Reading an antibody interface on corrinoid adenosyltransferase

The target is a corrinoid adenosyltransferase from Bacilli: MKVYTKGGDKGKTSLIGGKRVNKGNKRVEAYGTTDEINSQVGLSICEVKELRNSQELVAELTEVQNYLFDCGTDLANVSDEMPFMITSEHIKWLEDRIDGHTEKLPKIERFILPGGNKASCQLHIARTITRRAERAVASLIEEEEIPTDAFKFLNRLSDYFFVVARLANVLGEEEEHFYERSKIVFH

The starting antibody Fv, numbered sequentially along each chain, is: VH: EVQLVESGPALVKPTQTLTLTCSFSGFPDPDEVRSVSWIRQPPGKALEWLALISTPDDSEYITYSSSLKTRLTISKDTSKSQVVLTMTNMDPVDTATYYCARDELYESRQTMYFDLWGRGTLVTVSS VL: QPVLTQPPSASGTPGQRVTISCSGSSSNFDDLDISWYQQVPGTAPKLLIYGNYDRASGVPDRFSGSKSATSASLAISGLQSEDEADYYCAAFLLGGGSIHVFGGGTKLTVL

The two are predicted to dock like this:
């Protein structure tokens, strides 16, 4: 089993009378970005484990790392021979975790700036990398069959990172940073 | 079952002030309608956002389209579960269907979209 | 303020897949989340897609959204005659200008 695809070995494909744009770059970018997310989660765990009462969040983020590895495997898989590892159950798991954490978080009254303690900052970086991965995968949907559940997982995962970045500030007793120029109040 | 319903005059003379009302109907708790925008659409033309009022508690946040802000006032009457828009100095180019819509928050993306629209009310400004 | 540019028209035949583009003039388009609205002639707009990709309740799977750094797209697969409508993209922005912006709209004709 390969944890790394040779998607780049397919290179450019010529069309009649011209050259095709290199589609392998988009799939390699998607796979590589999931590896980048996973590395960022590892760094986030280093900061999260220093917070009080963080043991359950650390275990949760470690499970996310396992699912990110599986997600990358699915995205790298150009074969129809094996069932995809990421399923609707993984997406539901994320949604259940989001809902559970959100119940314990203060209601959002203003727009939040990414910030606070180091753990929260690192989780916000994971969030933004995940949004970049989503866009890379979304562009593939227009051109080829891709694992739908892996895409849905990445889409939900960015929402998850927002929630746990807030949780990291709560666990560290750090105030949230608000966008002062909005003047929009939600609650 | 839940609805936003626009009401106001169908015909307005130039220079008059238009007053439009957005009523909340069928909501279990009308105070859960926290953010409302007004949007207009001239016949055959694109949608144009006009104003927002957000009232999560007793406080208000209000913002207007930058091009129309001197002509617009938005307010909320919580006792009647209504949002009111006034637009001064009406001109024939302001002939449009006026919609109210609920602004819904996507918390984790910190963005807003319109998840519920009124049916719209056509306002004609005579020439 | 970003300007959201849509083609003024699009067309397809039943069963085909059609896409409607929404491109931004602003360097920060990559950070925007796009919503999509369907307006059947004579009716109010209806939410189809929010957050670039998420379908509103009751919207069929054949509607989907995509997003890149400079553009967004609405795709309609298995085109049906009732899909004939105007389609608008929209963005939300924090800042000192207008906080909601609509594209110019695309009239979709089903042939």
């Amino acid at each position: 089993m390969k944890v790394y695809t040779k998607g780049g070995d397919k290179g450019k494909t010529s069309l009649i009378g011209g050259k095709r744009v290199n589609k392998g770059n988009k799939r390699v970018e998607a796979y590589g970005t999931t590896d980048e997310i996973n590395s960022q989660v590892g760094l986030s765990i280093c900061e999260v484990k220093e917070l009080r009462n963080s043991q359950e969040l650390v275990a949760e983020l470690t499970e996310v790392q396992n699912y990110l590895f599986d997600c990358g495997t699915d995205l790298a898989n150009v074969s129809d021979e094996m069932p995809f590892m990421i399923t609707s159950e993984h997406i539901k798991w994320l949604e259940d975790r989001i809902d559970g954490h959100t119940e314990k978080l203060p209601k959002i009254e203003r727009f939040i700036l990414p910030g606070g303690n180091k753990a929260s900052c690192q989780l916000h970086i994971a969030r933004t990398i995940t949004r970049r991965a989503e866009r890379a995968v979304a562009s593939l949907i227009e051109e080829e069959e891709i694992p739908t559940d892996a895409f849905k997982f990445l889409n939900r995962l960015s929402d998850y990172f927002f929630v746990v970045a807030r949780l990291a500030n709560v666990l560290g007793e750090e105030e949230e940073h608000f966008y002062e120029r909005s003047k929009i109040v939600f609650h | 079952e839940v609805q936003l319903v626009e009401s106001g005059p169908a015909l307005v003379k130039p220079t008059q002030t238009l007053t439009l009302t957005c009523s909340f109907s069928g909501f279990p708790d009308p105070d859960e309608v926290r953010s409302v925008s007004w949007i207009r659409q001239p016949p055959g033309k694109a949608l144009e956002w006009l104003a927002l009022i957000s009232t999560p508690d007793d406080s208000e946040y209000i913002t207007y389209s930058s091009s129309l802000k001197t002509r617009l006032t938005i307010s909320k009457d919580t006792s009647k579960s209504q949002v009111v828009l006034t637009m001064t100095n009406m001109d024939p180019v302001d002939t449009a269907t006026y919609y109210c819509a609920r602004d819904e928050l996507y918390e984790s993306r910190q963005t807003m979209y319109f998840d519920l629209w009124g049916r719209g009310t056509l306002v004609t400004v005579s020439s | 303020q970003p300007v959201l540019t849509q083609p003024p028209s699009a067309s397809g035949t039943p069963g085909q897949r059609v896409t409607i583009s929404c491109s931004g003039s602003s360097s920060n388009f990559d950070d925007l989340d796009i919503s999509w609205y369907q307006q059947v002639p004579g009716t109010a707009p209806k939410l189809l897609i929010y957050g670039n990709y998420d379908r509103a309740s009751g919207v069929p799977d054949r509607f989907s959204g995509s997003k890149s750094a400079t553009s967004a797209s609405l795709a309609i697969s298995g085109l049906q005659s009732e899909d004939e409508a105007d389609y608008y993209c929209a963005a939300f922005l924090l800042g000192g200008g207008s906080i909601h912006v609509f594209g110019g709209g695309t009239k979709l004709t089903v042939l």

Every structure and outcome here is a computed prediction, not a laboratory measurement.

Is heavy R34->Q / light F92->L a gain or a loss for binding? Seemingly a large predicted loss. In the starting design, our first baseline, heavy R34 in CDR-H1 grazes the target's F186 and H187, and light F92 in CDR-L3 rests against target F111. The candidate cannot be placed reliably on the target, so its contacts are unknown. Losing an aromatic partner for F111 may matter, but the substitutions cannot be judged separately.

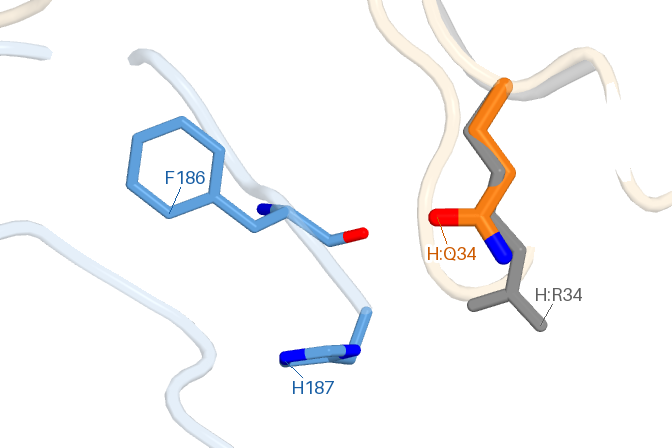
Heavy R34->Q, overlaid on the earlier pose near target F186 and H187, with the old side chain gray, the new one orange and target residues blue. Only one of the repeated predictions is pictured each time, with dashes for its possible hydrogen bonds; some don't hold up in repeat predictions, and the text doesn't count them.

Would heavy L105->V strengthen the grip on the target? No, predicted binding stays roughly where it was. Leucine at this CDR-H3 position leans on target F186, and the shorter valine still reaches that ring, which may be enough. The baseline keeps leucine.

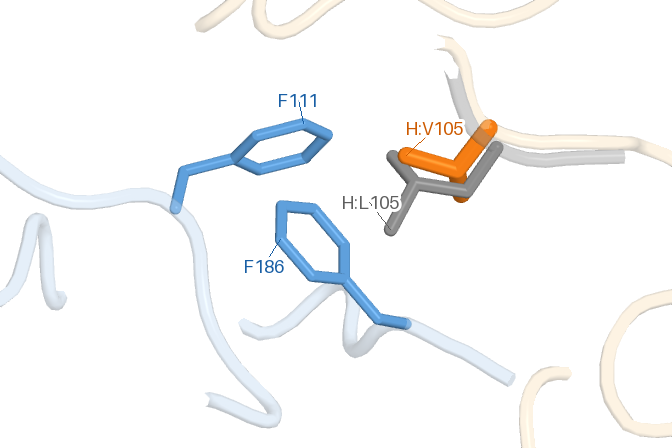
Heavy L105->V beside target F111 and F186.

Would light Y53->M disrupt binding? No, it is predicted to enhance it. The CDR-L2 tyrosine lies against the target's helical residues E134, A138 and F151, while methionine settles against F151 and N155. A flexible, nonpolar chain may fit this surface more easily than a rigid ring. Elsewhere, heavy R34 and S35 pick up target V185 and heavy L105 reaches target F111, although hydrogen bonds to target N155 and S158 are lost. Light M53 joins the baseline.

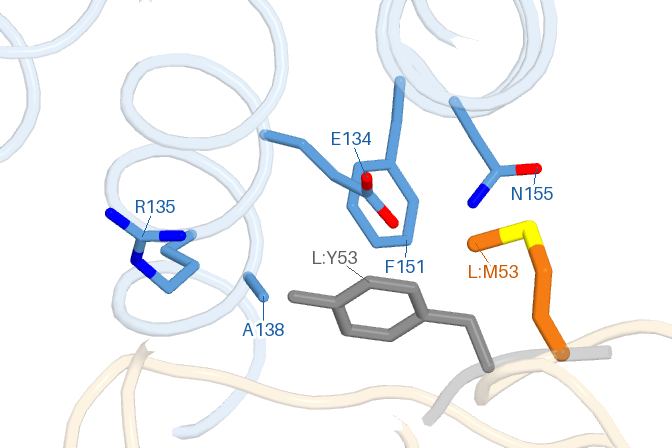
Light Y53->M among target E134, R135, A138, F151 and N155.

What verdict does light D31->T earn? Neutral; modelled binding is flat. Both aspartate and threonine at this CDR-L1 position only brush target R131 and R135, so the lost negative charge appears to contribute little in this pose. Aspartate stays.

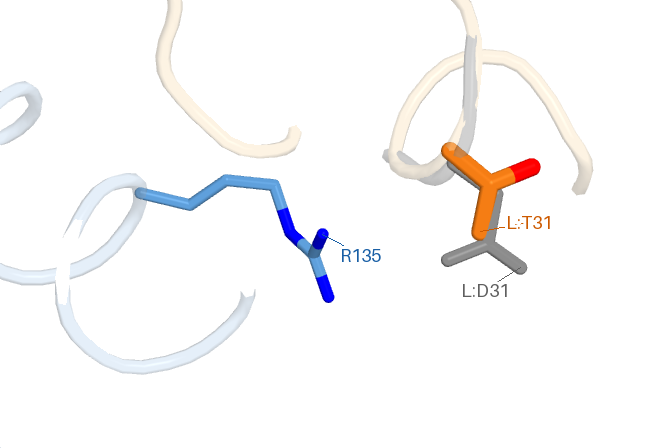
Light D31->T near target R135.

Does heavy S108->Y come out as a gain or a loss? A gain, by the prediction. The small CDR-H3 serine hydrogen-bonds to target D159 and touches target F162. Tyrosine gives up that bond but keeps touching both residues, extends to target I98, T102 and V163, and hydrogen-bonds to T102. The ring seems to fill a largely hydrophobic space between helices that serine leaves empty. Next door, heavy R109 gains a salt bridge to target E134. Heavy Y108 is carried forward.

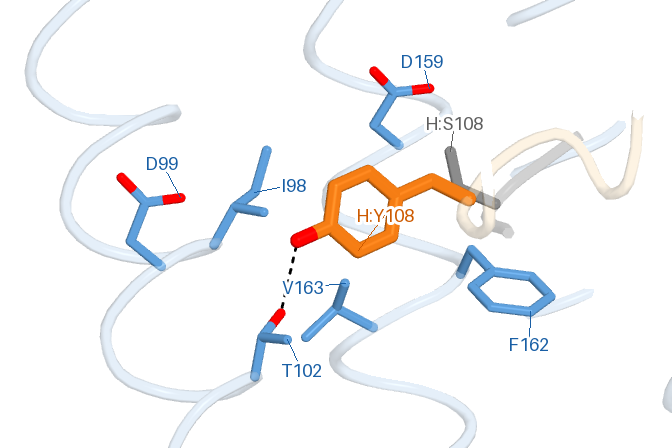
Heavy S108->Y among target I98, T102, D159, F162 and V163.

Would heavy S54->T / heavy Y61->I tighten the hold? No, expected binding hardly moves. In CDR-H2, serine hydrogen-bonds to the backbone of target V185, whereas threonine makes no lasting contact. Isoleucine keeps the tyrosine's contact with target K183 but lets go of I184. The target's C-terminal tail apparently tolerates a looser hold here, and the baseline is unchanged.

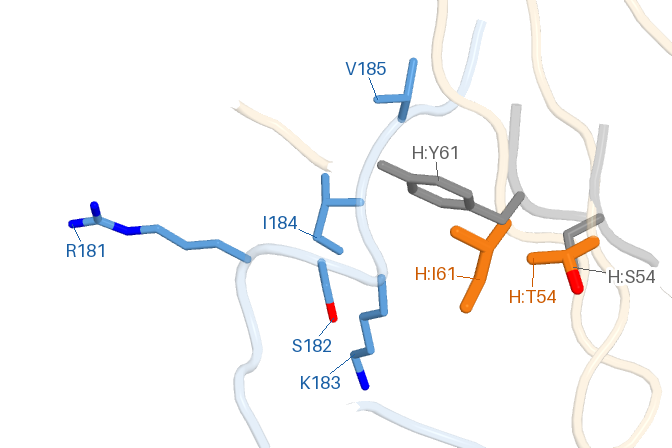
Heavy S54->T and heavy Y61->I along target R181 to V185.

Would heavy S35->V / light L94->R upset binding? No, predicted binding improves. In CDR-H1, a serine with no stable contact becomes a valine that just reaches target I184 and V185. In CDR-L3, arginine lies against target F111 and Y179 as leucine did, a setting that can suit its long chain and flat, charged tip. Heavy L52 also meets target I184, and light S98 hydrogen-bonds to target S182. The pair may seat the tail better, though neither can take the credit alone. Both enter the baseline.

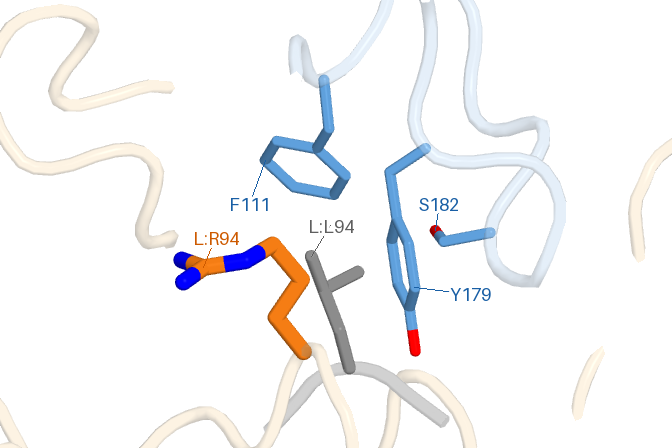
Light L94->R beside target F111, Y179 and S182.

How should we rate light G95->L? As neutral, with computed binding level. The CDR-L3 glycine scarcely meets target Y179, while leucine packs against both Y179 and R181. However, light S98 loses its hydrogen bond to target S182, perhaps offsetting the added contact. Glycine remains.

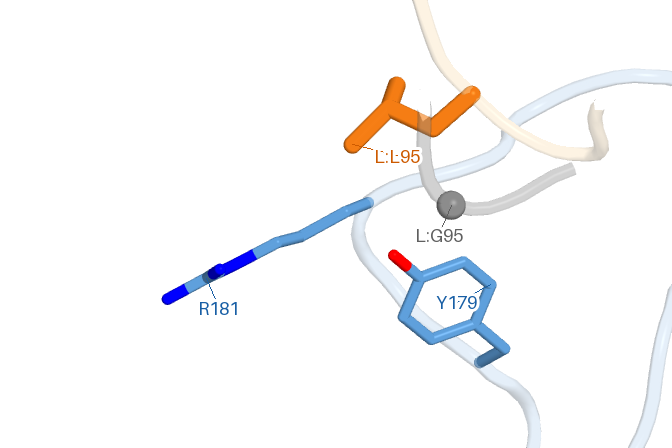
Light G95->L beside target Y179 and R181.

Is light D33->E / light R94->L a step forward or back? A step back in predicted binding. Glutamate in CDR-L1 preserves the salt bridge to target R131, and the restored leucine still touches target F111 and Y179. Nearby, though, the backbones of light D30 and D31 lose their hydrogen bonds to target R135 and R131. The longer acid may displace the loop, or the arginine may be missed; this pairing cannot tell us which. The baseline stands.

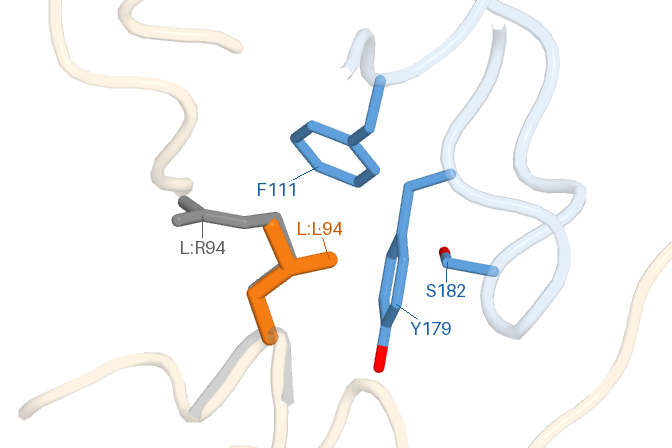
Light R94->L beside target F111, Y179 and S182.

Would heavy L105->I firm up the interface? No, it weakens the predicted grip. Isoleucine touches target F186 just as leucine does, but heavy L52 and S54 come away from target I184, and S54 loses its backbone bond to target V185. Branching near the backbone is not a sufficient explanation, since valine shares it and was tolerated on an earlier baseline. Isoleucine's particular shape may nudge the tail out of place. Leucine is retained.

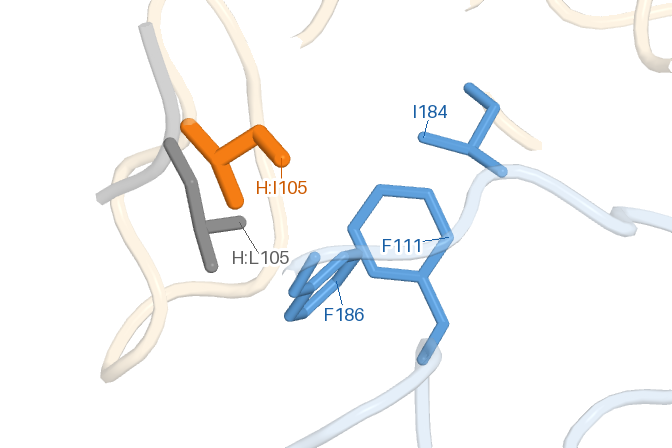
Heavy L105->I near target F111, I184 and F186.

Would light G95->Y interfere with binding? No, modelled binding looks undisturbed. Tyrosine turns glycine's faint contact with target Y179 into real packing, while heavy P56 slips off target V185. As with leucine, extra bulk at this spot brings no evident benefit, so glycine stays.

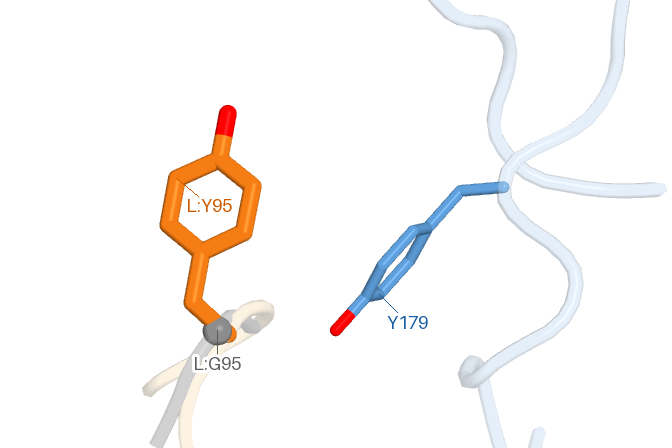
Light G95->Y beside target Y179.

What is the verdict on heavy S54->Y / light D33->F? Strongly unfavourable; predicted binding falls a long way. Heavy Y54 still hydrogen-bonds to the backbone of target V185, with its packing shifted from I184 to V185 and F186. Light F33 touches target R131 but cannot form aspartate's salt bridge, and light D30 loses its bond to target R135. Removing an acid from this positive patch is a plausible cause, though the bulky tyrosine could contribute too. Neither is kept.

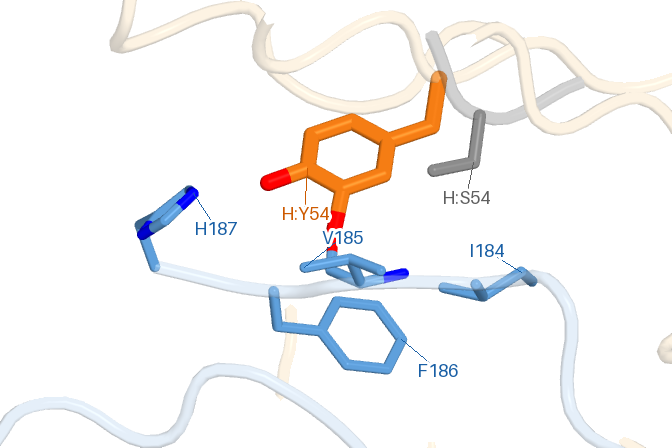
Heavy S54->Y beside target I184, V185, F186 and H187.

Is heavy Y61->N a gain or a loss? Seemingly neither; the prediction is a wash. Tyrosine hydrogen-bonds to the backbone of target R181 and lies along S182, K183 and I184, whereas asparagine touches only V185. New contacts from heavy V35 to target F186 and from light S98 to target I184 may compensate. The baseline keeps tyrosine.

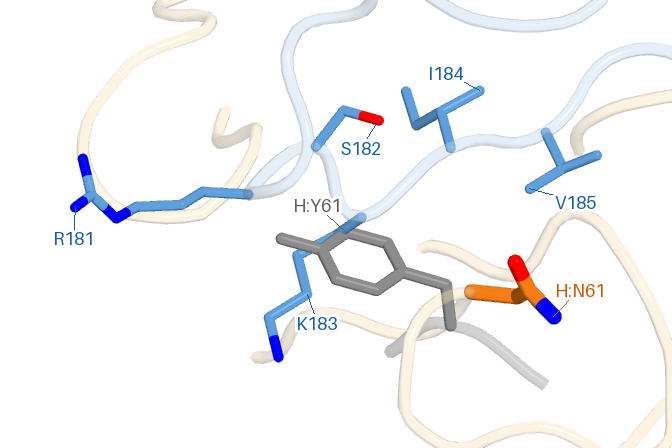
Heavy Y61->N along target R181 to V185.

Would heavy L105->I / light D54->E strengthen the grip? No, it is expected to weaken it. In CDR-L2, glutamate keeps aspartate's salt bridge to target R156 and avoids its close approach to the like-charged target D159. Isoleucine still touches target F186, but the same CDR-H2 contacts with target I184 and V185 disappear as before. Since isoleucine alone also does worse, it is the likelier cause, and glutamate does not rescue it. Both are dropped.

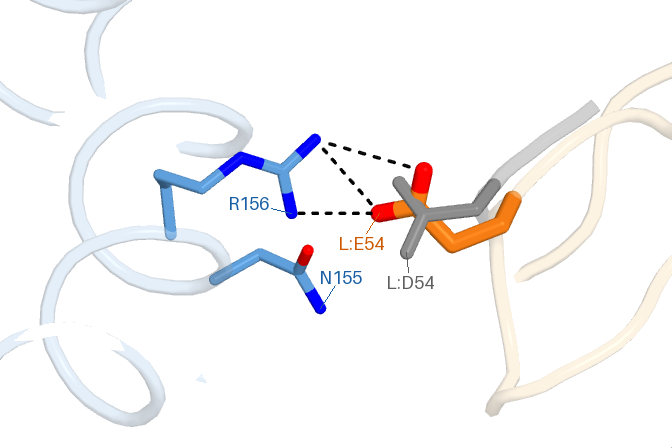
Light D54->E near target N155 and R156.

Would heavy S54->T on its own disrupt binding? No, computed binding holds about steady. Threonine stays against target I184 but loses serine's hydrogen bond to the backbone of target V185, which heavy S59 now supplies instead. That serine bond therefore looks dispensable, so its loss probably does not explain the isoleucine results by itself. Serine stays in the baseline.

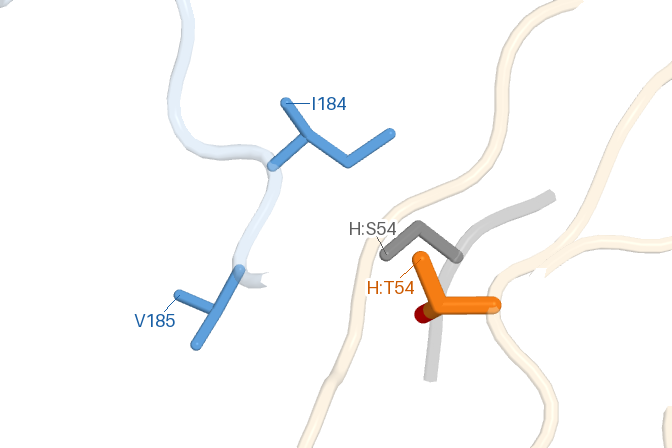
Heavy S54->T beside target I184 and V185.

What verdict goes to heavy P56->A / light L32->I? Neutral; predicted binding is essentially unchanged. Alanine in CDR-H2 preserves proline's contact with target V185, and isoleucine in CDR-L1 gives up only a glancing touch on target R131. Little changes at the interface, and neither is adopted.

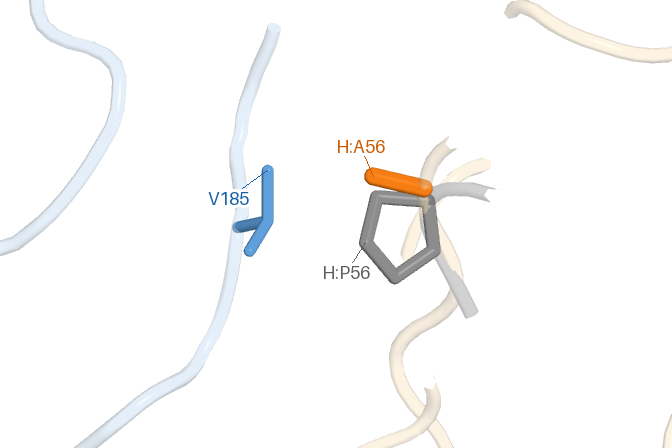
Heavy P56->A beside target V185.

Does heavy Y108->F help or hurt? Apparently neither, according to the prediction. Phenylalanine keeps the packing against target I98, D159, F162 and V163 but has no hydroxyl to bond with target T102. This suggests that tyrosine's advantage over serine comes mainly from the ring filling space. Tyrosine is retained.

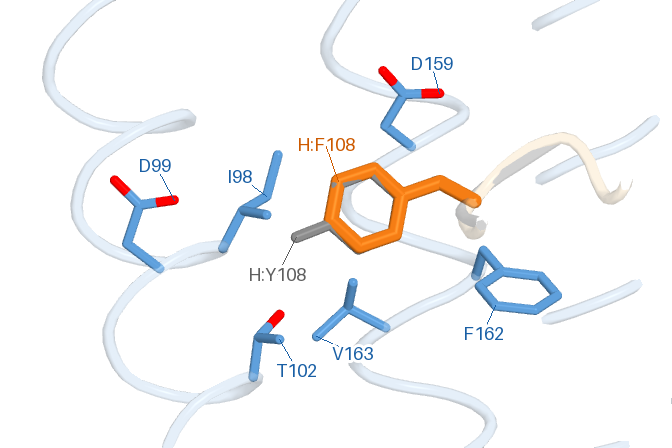
Heavy Y108->F among target I98, T102, D159, F162 and V163.

The best design overall carries heavy S35->V / heavy S108->Y / light Y53->M / light L94->R. It is predicted to bind far better than the starting antibody, with a confidently modelled interface.

Its sequence is: VH: EVQLVESGPALVKPTQTLTLTCSFSGFPDPDEVRVVSWIRQPPGKALEWLALISTPDDSEYITYSSSLKTRLTISKDTSKSQVVLTMTNMDPVDTATYYCARDELYEYRQTMYFDLWGRGTLVTVSS VL: QPVLTQPPSASGTPGQRVTISCSGSSSNFDDLDISWYQQVPGTAPKLLIYGNMDRASGVPDRFSGSKSATSASLAISGLQSEDEADYYCAAFLRGGGSIHVFGGGTKLTVL

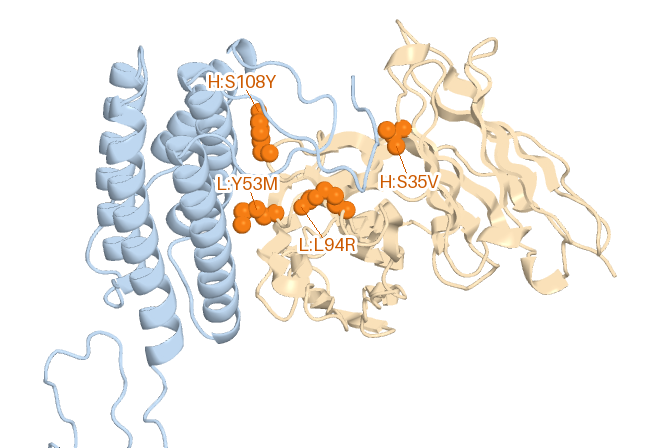
The final complex, with the target pale blue, the binder pale orange and side chains that differ from the start shown as orange spheres.

So what does this target want from a binder? The predictions favor an aromatic ring at heavy 108, filling the space by target I98, F162 and V163, with the hydroxyl optional. They favor methionine over tyrosine at light 53, against target F151 and N155. Around these sit complementary charges: heavy R109 pairs with target E134 and D159, and light D31, D33 and D54 pair with target R135, R131 and R156, though the charge at light 31 looked dispensable when tested. Heavy Y106 and Q110 add hydrogen bonds to target D159 and the I112 backbone.

On the target's loops, the predictions favor leucine at heavy 105 against F186, phenylalanine at light 92 against F111, and the pairing of heavy V35 with light R94. Heavy 54, 56 and 61 accept some small or moderate replacements, and enlarging light 95 brings no clear gain. The changes to avoid are isoleucine at heavy 105 and the combinations heavy R34->Q / light F92->L, heavy S54->Y / light D33->F and light D33->E / light R94->L. Both candidates that replace light D33 are predicted to lose ground, so keeping that aspartate is prudent, even though its role is never isolated.